The target is an FkbM family methyltransferase from Pseudomonadota.

Target sequence: MLDPGELVAPALLKIDVQGHEYEALEGAAGVLAGFEQVVVEVSFVELYEGQKLAGDVTALLHDAGFALAGVFNLRRARSGACLQADFLFERGGGGD

Starting minibinder: GPPRLVVTVVNTLDRLRRHAAESLREALRTGPRVFHVTFLTGPPAERARIRRAAARLGREYRRRGVRARFLPVDPSVTVDEALRGPEAAELQAQ

The two are predicted to dock like this:
């Protein structure tokens, strides 16, 4: 098991895997403790078959000890519906 | 504080190019103190193109004094496995 001090710190993880964000983060579970921040592009609508959405990604990272700390680069459909954004998560639960 | 290590995972050449454009400007601003590692998990059909792009980006970053690695990995390799692999030894505190 990777201890939090095994990585050069502070460490940021950036996930940009178009449709597979949840699975990539799931496959990072053993090392997430070594990161202070995670940036991931999330979707609000299913753009890829079976894609987990922003809520699922947020719950996964919350369970890993992160809280949403920022939202950037919002992309919208012509209808105005939100499609995707970059979420910044930070360790420490954002205001405990 | 700002990170000392940035690990990025991308799965397409388009995402790699976008990442490189954004990250190179920031890395040049912050200088050599930040170590950038990018894992490229793109499909096997794109493997040769991904390897060439990774090599080119690695040379460009090194020319400009940015510590960086661009590492093609098989799509079946998890982030845990990649970070525990031999290429990742540099990511650990020295």
């Amino acid at each position: 098991m990777l201890d939090p001090g095994e990585l050069v710190a502070p460490a940021l993880l950036k996930i940009d895997v178009q449709g597979h964000e949840y699975e990539a983060l799931e496959g990072a579970a053993g090392v997430l403790a070594g990161f202070e921040q995670v940036v991931v592009e999330v979707s609000f609508v299913e753009l890829y078959e079976g894609q987990k959405l922003a809520g699922d990604v947020t719950a996964l990272l919350h369970d890993a000890g992160f809280a949403l700390a920022g939202v950037f680069n919002l992309r919208r459909a012509r209808s105005g519906a939100c499609l995707q954004a970059d979420f910044l998560f930070e360790r420490g639960g954002g205001g405990d | 504080g700002p990170p000392r290590l940035v690990v990025t995972v991308v799965n397409t050449l388009d995402r790699l190019r976008r990442h490189a454009a954004e990250s190179l400007r920031e890395a040049l601003r912050t200088g050599p103190r930040v170590f950038h590692v990018t894992f490229l998990t793109g499909p096997p059909a794109e493997r040769a193109r991904i390897r060439r792009a990774a090599a080119r980006l690695g040379r460009e970053y090194r020319r400009r004094g940015v510590r960086a690695r661009f590492l093609p990995v098989d799509p079946s390799v998890t982030v845990d496995e990649a970070l525990r692999g031999p290429e990742a030894a540099e990511l650990q505190a020295q």

Every structure and outcome here comes from a computer prediction, and none is measured in an experiment.

Say we engineer R15->H and D80->I into the starting binder, our first template. Gain, loss, or no real change in predicted binding? A large loss. Binder R15 forms salt bridges with target D16 and E41, which histidine gives up. Binder D80 hydrogen-bonds to the target backbone at G27, G30 and V31, whereas isoleucine finds no lasting contact. Either substitution could be responsible, and neither is kept.

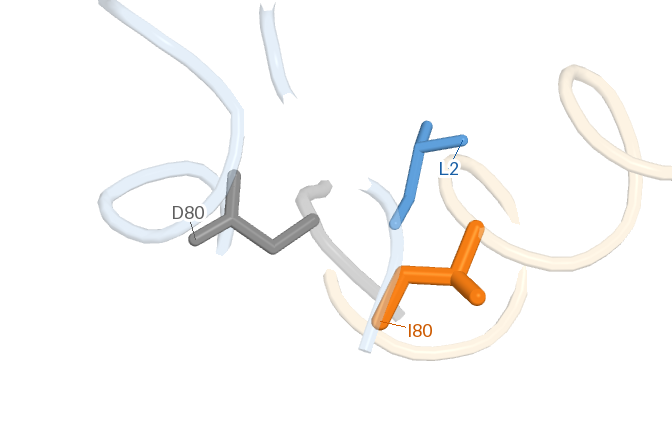
D80->I near target L2, with the old binder laid onto the new pose, the old side chain gray, the new one orange and target residues blue. Dashes in these pictures mark polar contacts in a single prediction; the discussion ignores those that don't recur across predictions.

May I ask whether V79->I with A88->F is bad news for predicted binding? No, it's very good news, and the pair becomes part of the template. In the binder's third helix, I79 keeps valine's contacts with target G27 and A28 and also reaches A24. In the fourth helix, F88 meets target L7, where alanine had no steady partner. Both plausibly bury more nonpolar surface, though this step cannot divide the credit.

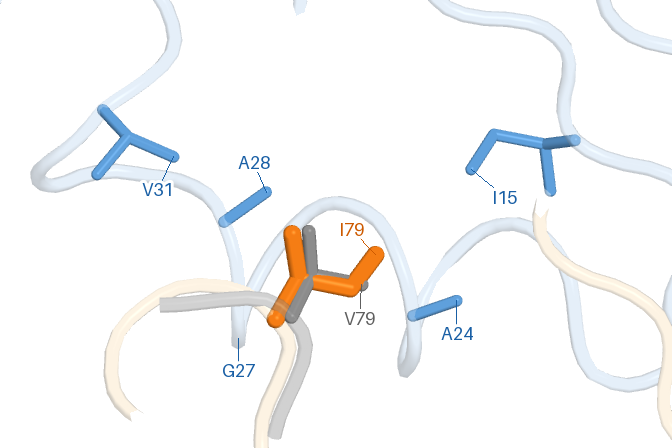
V79->I among target I15, A24, G27, A28 and V31.

So if I introduce V10->A and R15->N, does modelled binding go down? No, it holds steady, and the template stays. Binder position 10 only grazes target D16 and V17 with either side chain. At binder position 15, asparagine trades the salt bridge with target D16 for a hydrogen bond to Q18, which suggests that the bridge is dispensable.

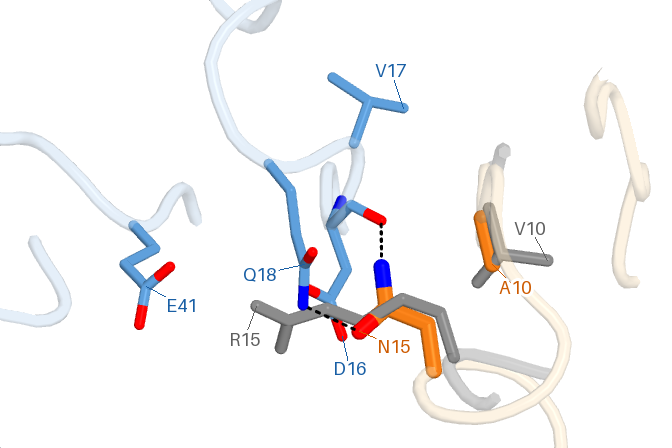
R15->N and V10->A beside target D16, V17, Q18 and E41.

Suppose we build in V6->A and D80->R. Is the prediction a gain, a loss, or no real change? A large loss. The shortened binder residue 6 nearly lets go of target L12. Binder R80 keeps the main-chain bond to target G27 but lacks aspartate's hydrogen bonds to G30 and V31. Both the strand and the helix may suffer, and the pair is dropped.

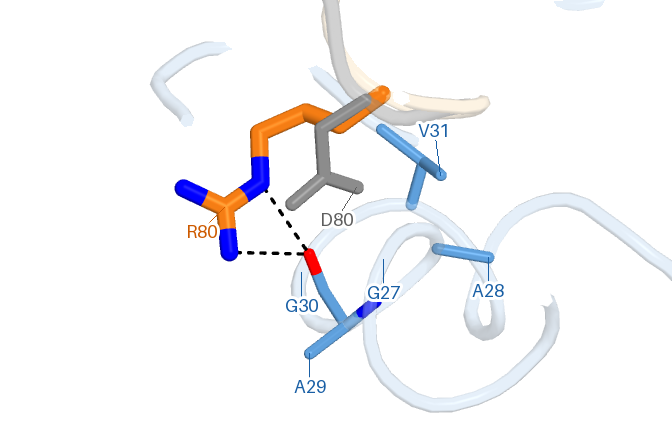
D80->R beside the target stretch from G27 to V31.

Would A45->S with I79->L be bad news for computed binding? No, neither good nor bad, so the template is unchanged. Binder position 45 has no steady target contact either way. Binder L79 still touches target A28 and picks up L13, while losing A24 and the bond to G27. A similarly sized aliphatic side chain apparently serves about as well.

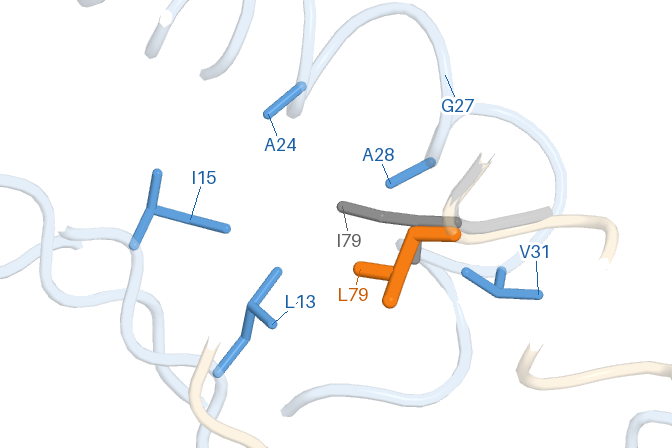
I79->L among target L13, I15, A24, G27, A28 and V31.

If I introduce R15->N and L83->F, does predicted binding go down? Yes, it drops, and neither is kept. Binder N15 again lacks the salt bridge to target D16. Binder F83 touches target V31 and F35 as leucine does, but its neighbor R84 loses a hydrogen bond to target G30. Since N15 was tolerated earlier, the bulkier ring is the likelier cause.

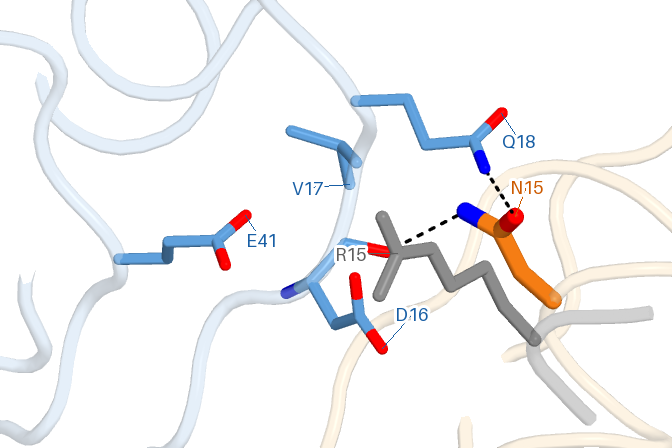
R15->N facing target D16, V17, Q18 and E41.

Say we try N11->I and Q92->M. Gain, loss, or no real change in modelled binding? A large loss. Binder I11 touches target V17 and H20, but has no amide to repeat asparagine's hydrogen bond to the V17 backbone. Binder M92 settles against target L2, while binder R4 and L5 lose touch with target A9 and L7, respectively. The new nonpolar contacts seem poor compensation, and the template stands.

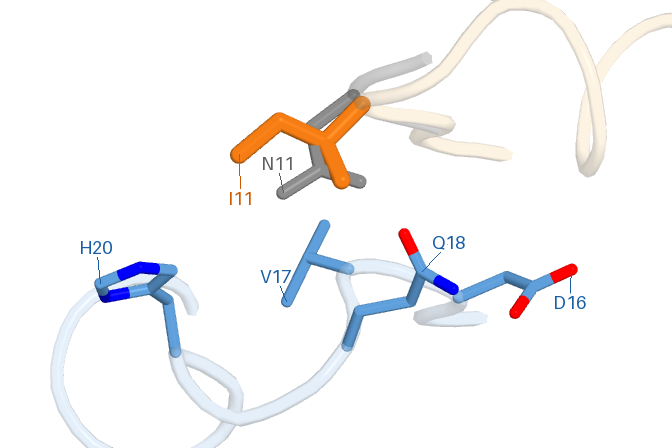
N11->I beside target D16, V17, Q18 and H20.

If you don't mind my asking, is V9->F with I79->F bad news for predicted binding? Yes, very bad news, and both are discarded. Binder F9 keeps its main-chain bonds to target K14 and D16, but binder F79 loses the one to G27. Both rings now press on target I15, so they may crowd a space that suits smaller side chains.

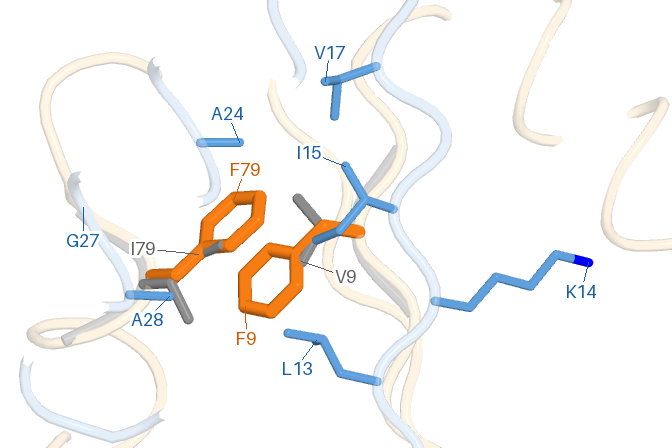
V9->F and I79->F around target L13, I15, V17, A24 and A28.

So if I introduce I79->E and R84->A, does computed binding go down? Yes, it drops sharply, and the template stays. Binder E79 loses target A28 and the bond to G27, and brings a charge against nonpolar V17 and A24, which is probably costly. Binder A84 also gives up arginine's hydrogen bond to the backbone of target G30.

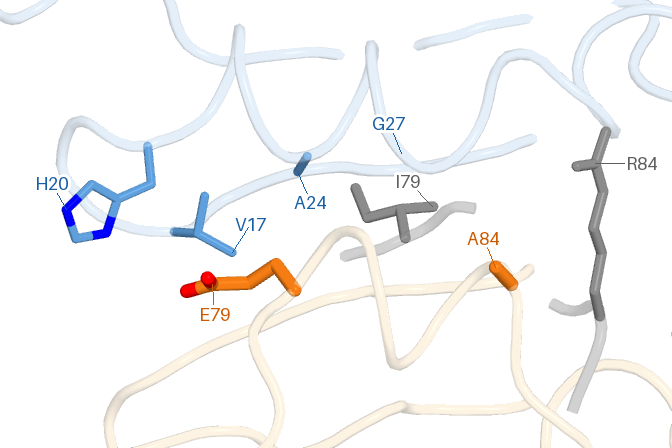
I79->E and R84->A near target V17, H20, A24 and G27, with the old binder laid onto the new pose.

Suppose we engineer L83->Y and R84->N. Gain, loss, or no real change in expected binding? A large loss, so neither carries forward. Binder Y83 still meets target V31 and F35, but its larger ring and hydroxyl may fit this greasy patch poorly. Binder N84 loses the bond to target G30, and binder F88 parts from target L7.

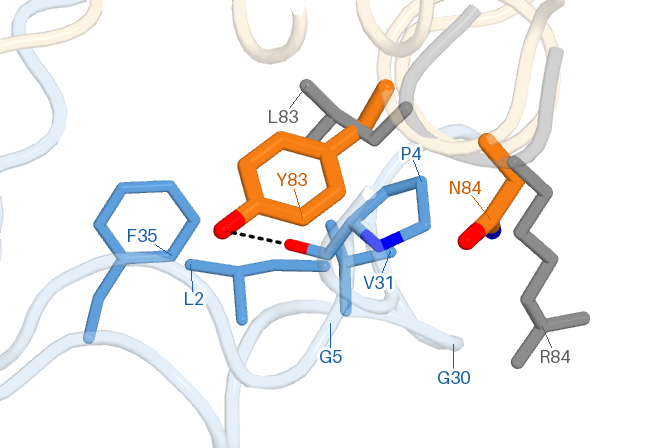
L83->Y and R84->N with target L2, G30, V31 and F35.

May I ask whether P3->L with Q92->N is bad news for modelled binding? Yes, it's bad news, and the template is retained. Binder L3 adds contact with target P10, and binder N92 hydrogen-bonds to the backbone of target E6 and V8. Although binder V9 loses target V17, these mostly richer contacts do not explain the decline.

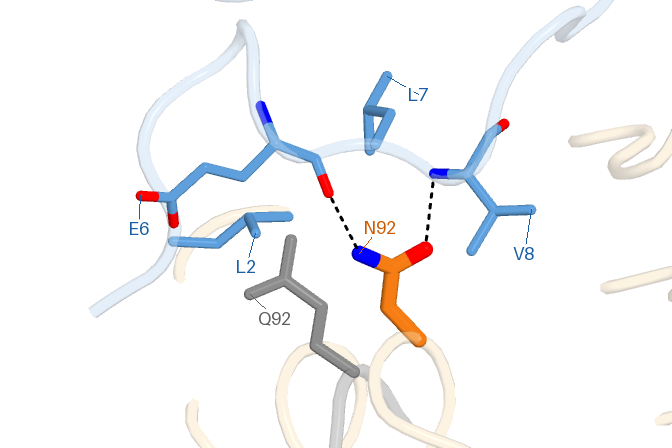
Q92->N beside target L2, E6, L7 and V8.

If I put in L5->I and L83->Y, does predicted binding go down? Yes, it falls steeply, and both are set aside. Binder I5 loses leucine's contacts with target L7 and A11 and its main-chain bond to P10, perhaps because it branches closer to the backbone. Binder Y83 stays against target V31 and F35, but again comes with binder F88 leaving target L7.

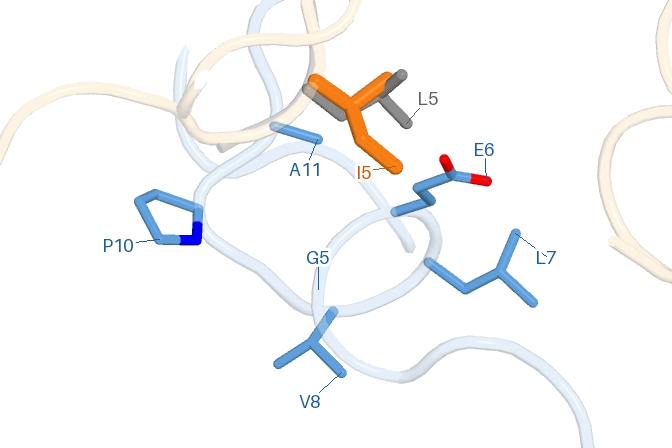
L5->I among target L7, V8, P10 and A11.

Say we engineer N11->M and R15->L. Gain, loss, or no real change in computed binding? A large loss, leaving the template as it is. Binder M11 gains a main-chain bond to target D16 but loses the hydrogen bond to V17. Binder L15 touches target D16 and Q18 without a salt bridge. Because that bridge seemed dispensable earlier, suspicion falls more on position 11.

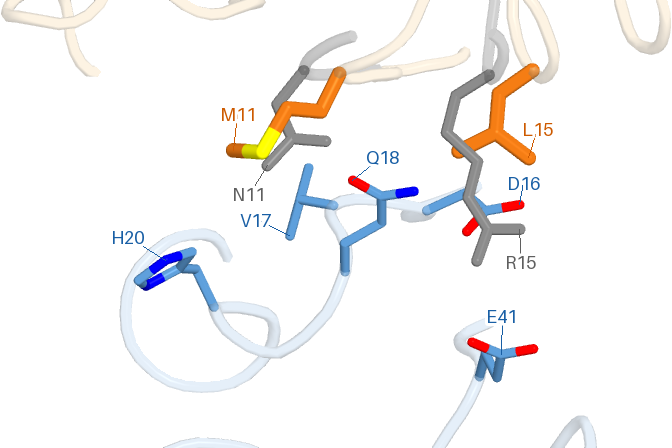
N11->M and R15->L with target D16, V17, Q18, H20 and E41.

Is R4->F with Q92->R bad news for predicted binding, if I may ask? Yes, very bad news, and neither is adopted. Binder F4 touches target P10 and L12 but loses A9 and the main-chain bond to P10. Binder R92 rests on target L2. With binder P3 and L5 also shedding contacts, the start of the paired strand may be loosening.

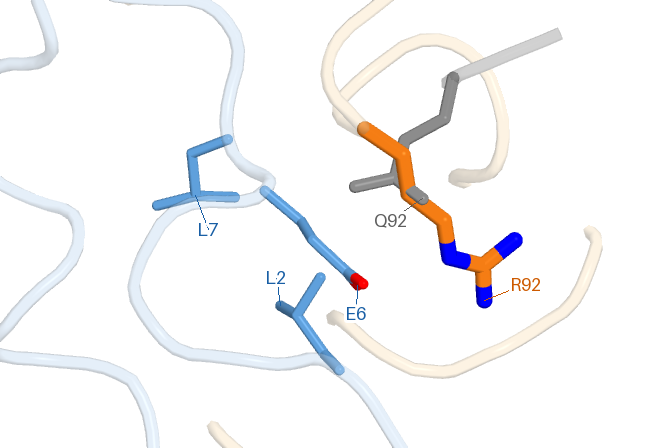
Q92->R near target L2, E6 and L7.

So if I introduce P2->K and R4->K, does modelled binding go down? Yes, it drops, and the template stays. Binder position 2 only brushes target P10 either way, and binder K4 keeps arginine's contacts while adding target V8. Binder V9 loses target V17, but the contacts offer no clear explanation.

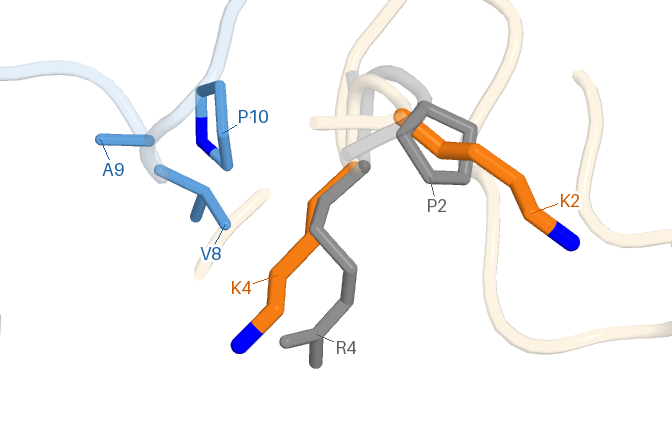
R4->K and P2->K beside target V8, A9 and P10.

Suppose we combine R15->E and L83->F. Gain, loss, or no real change in predicted binding? A large loss, and the pair is dropped. Binder E15 puts a negative charge beside target D16. Binder F83 adds target L7, while binder R84 again loses target G30. The earlier step pairing F83 with N15 fell less, which points to charge repulsion as an added cost.

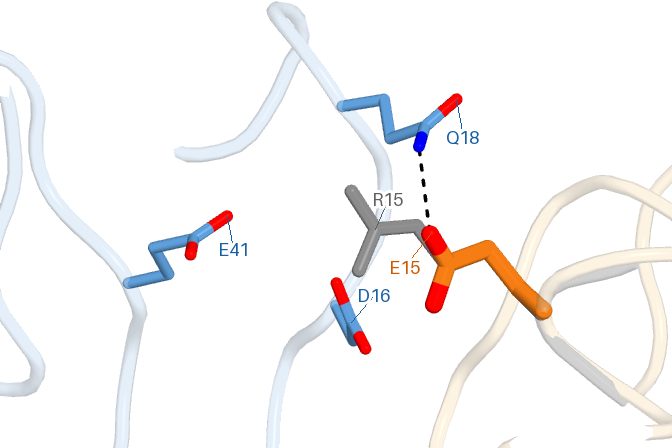
R15->E facing target D16, Q18 and E41.

May I ask whether R33->I with D80->T is bad news for computed binding? No, it's good news, and both join the template. In the binder's second strand, I33 reaches target V8, where arginine had no steady contact. Binder T80 hydrogen-bonds to the target backbone at G27 and G30, preserving much of aspartate's role. Binder H19 and F39 also gain target D16 and V17, respectively, though binder I79 loses its bond to G27. Either substitution may supply the benefit.

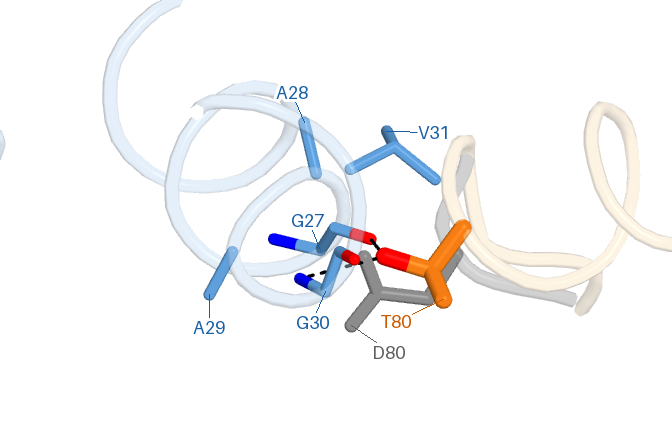
D80->T beside the target stretch from G27 to V31.

If I now introduce R15->I and T78->R, does predicted binding go down? No, it holds steady, and the template is unchanged. Binder I15 lies against target D16 and Q18 without the salt bridge, again suggesting that a positive charge is optional here. Binder position 78 touches target G27 with either side chain.

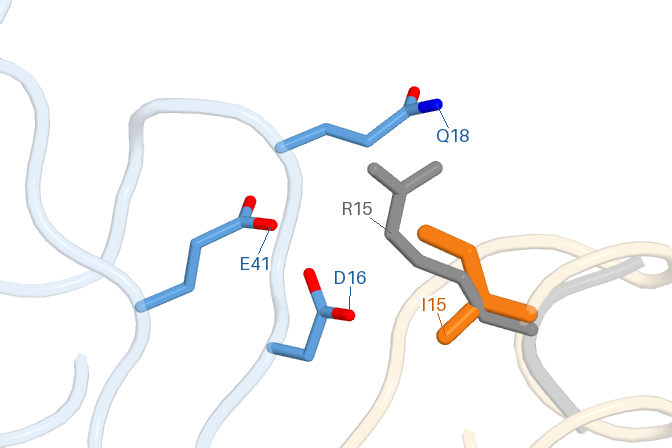
R15->I facing target D16, Q18 and E41.

Say we engineer I79->Q and T80->L. Gain, loss, or no real change in modelled binding? A large loss, so neither is kept. Polar binder Q79 abandons target A24 and A28, while nonpolar binder L80 touches A28 but loses the hydrogen bonds to G27 and G30. Each position seems to receive the chemistry that suits its neighbor.

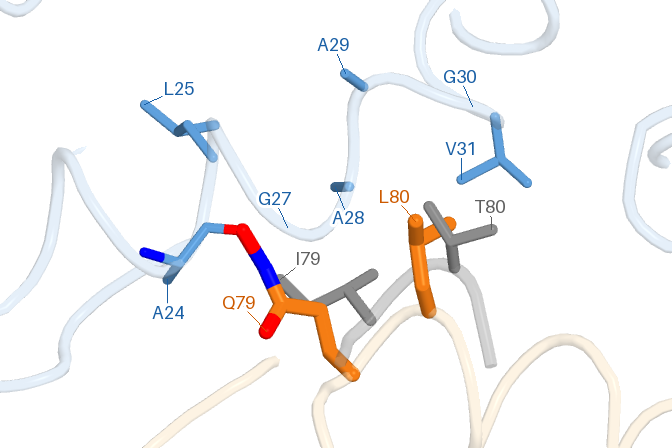
T80->L and I79->Q with target A24, G27, A28, G30 and V31.

The best design overall carries R33->I, V79->I, D80->T and A88->F. It is predicted to bind far better than the starting design, with a confidently modelled interface.

Its sequence: GPPRLVVTVVNTLDRLRRHAAESLREALRTGPIVFHVTFLTGPPAERARIRRAAARLGREYRRRGVRARFLPVDPSVTITEALRGPEFAELQAQ

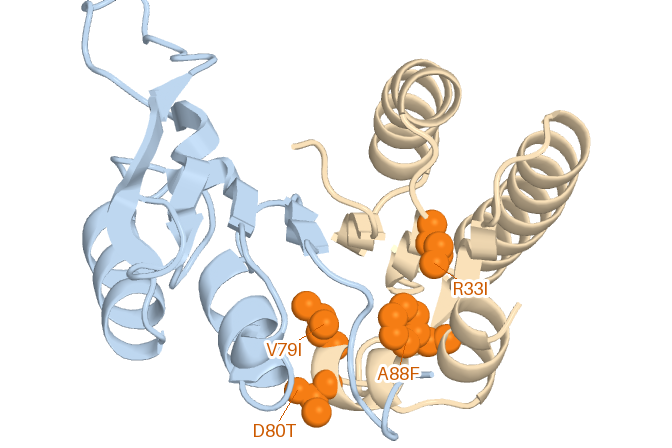
The whole final complex, with the target pale blue, the binder pale orange and side chains that differ from the start as orange spheres.

Against this target, the predictions favor a binder whose residues 4 to 9 pair, backbone to backbone, with target P10 to D16. They favor keeping binder R4 and the aliphatic L5, V6, V7 and V9, followed by N11 to hydrogen-bond with the backbone of target V17. Binder position 15 accepts arginine, asparagine or isoleucine, but a negative charge beside target D16 is best avoided.

On the binder's third helix, they favor isoleucine or leucine at 79 against target A28, a small hydrogen-bonding residue such as threonine or aspartate at 80, leucine at 83 against target V31 and F35, and arginine at 84 to reach target G30. Nonpolar binder I33 and F88 cover target V8 and L7, with glutamine retained at binder position 92. Designs fare worse with aromatic rings at binder positions 9, 79 or 83, polar residues at 79, bulky ones at 80 or nonpolar ones at 11. Because the substitutions come in pairs, each of these single-position preferences remains an inference.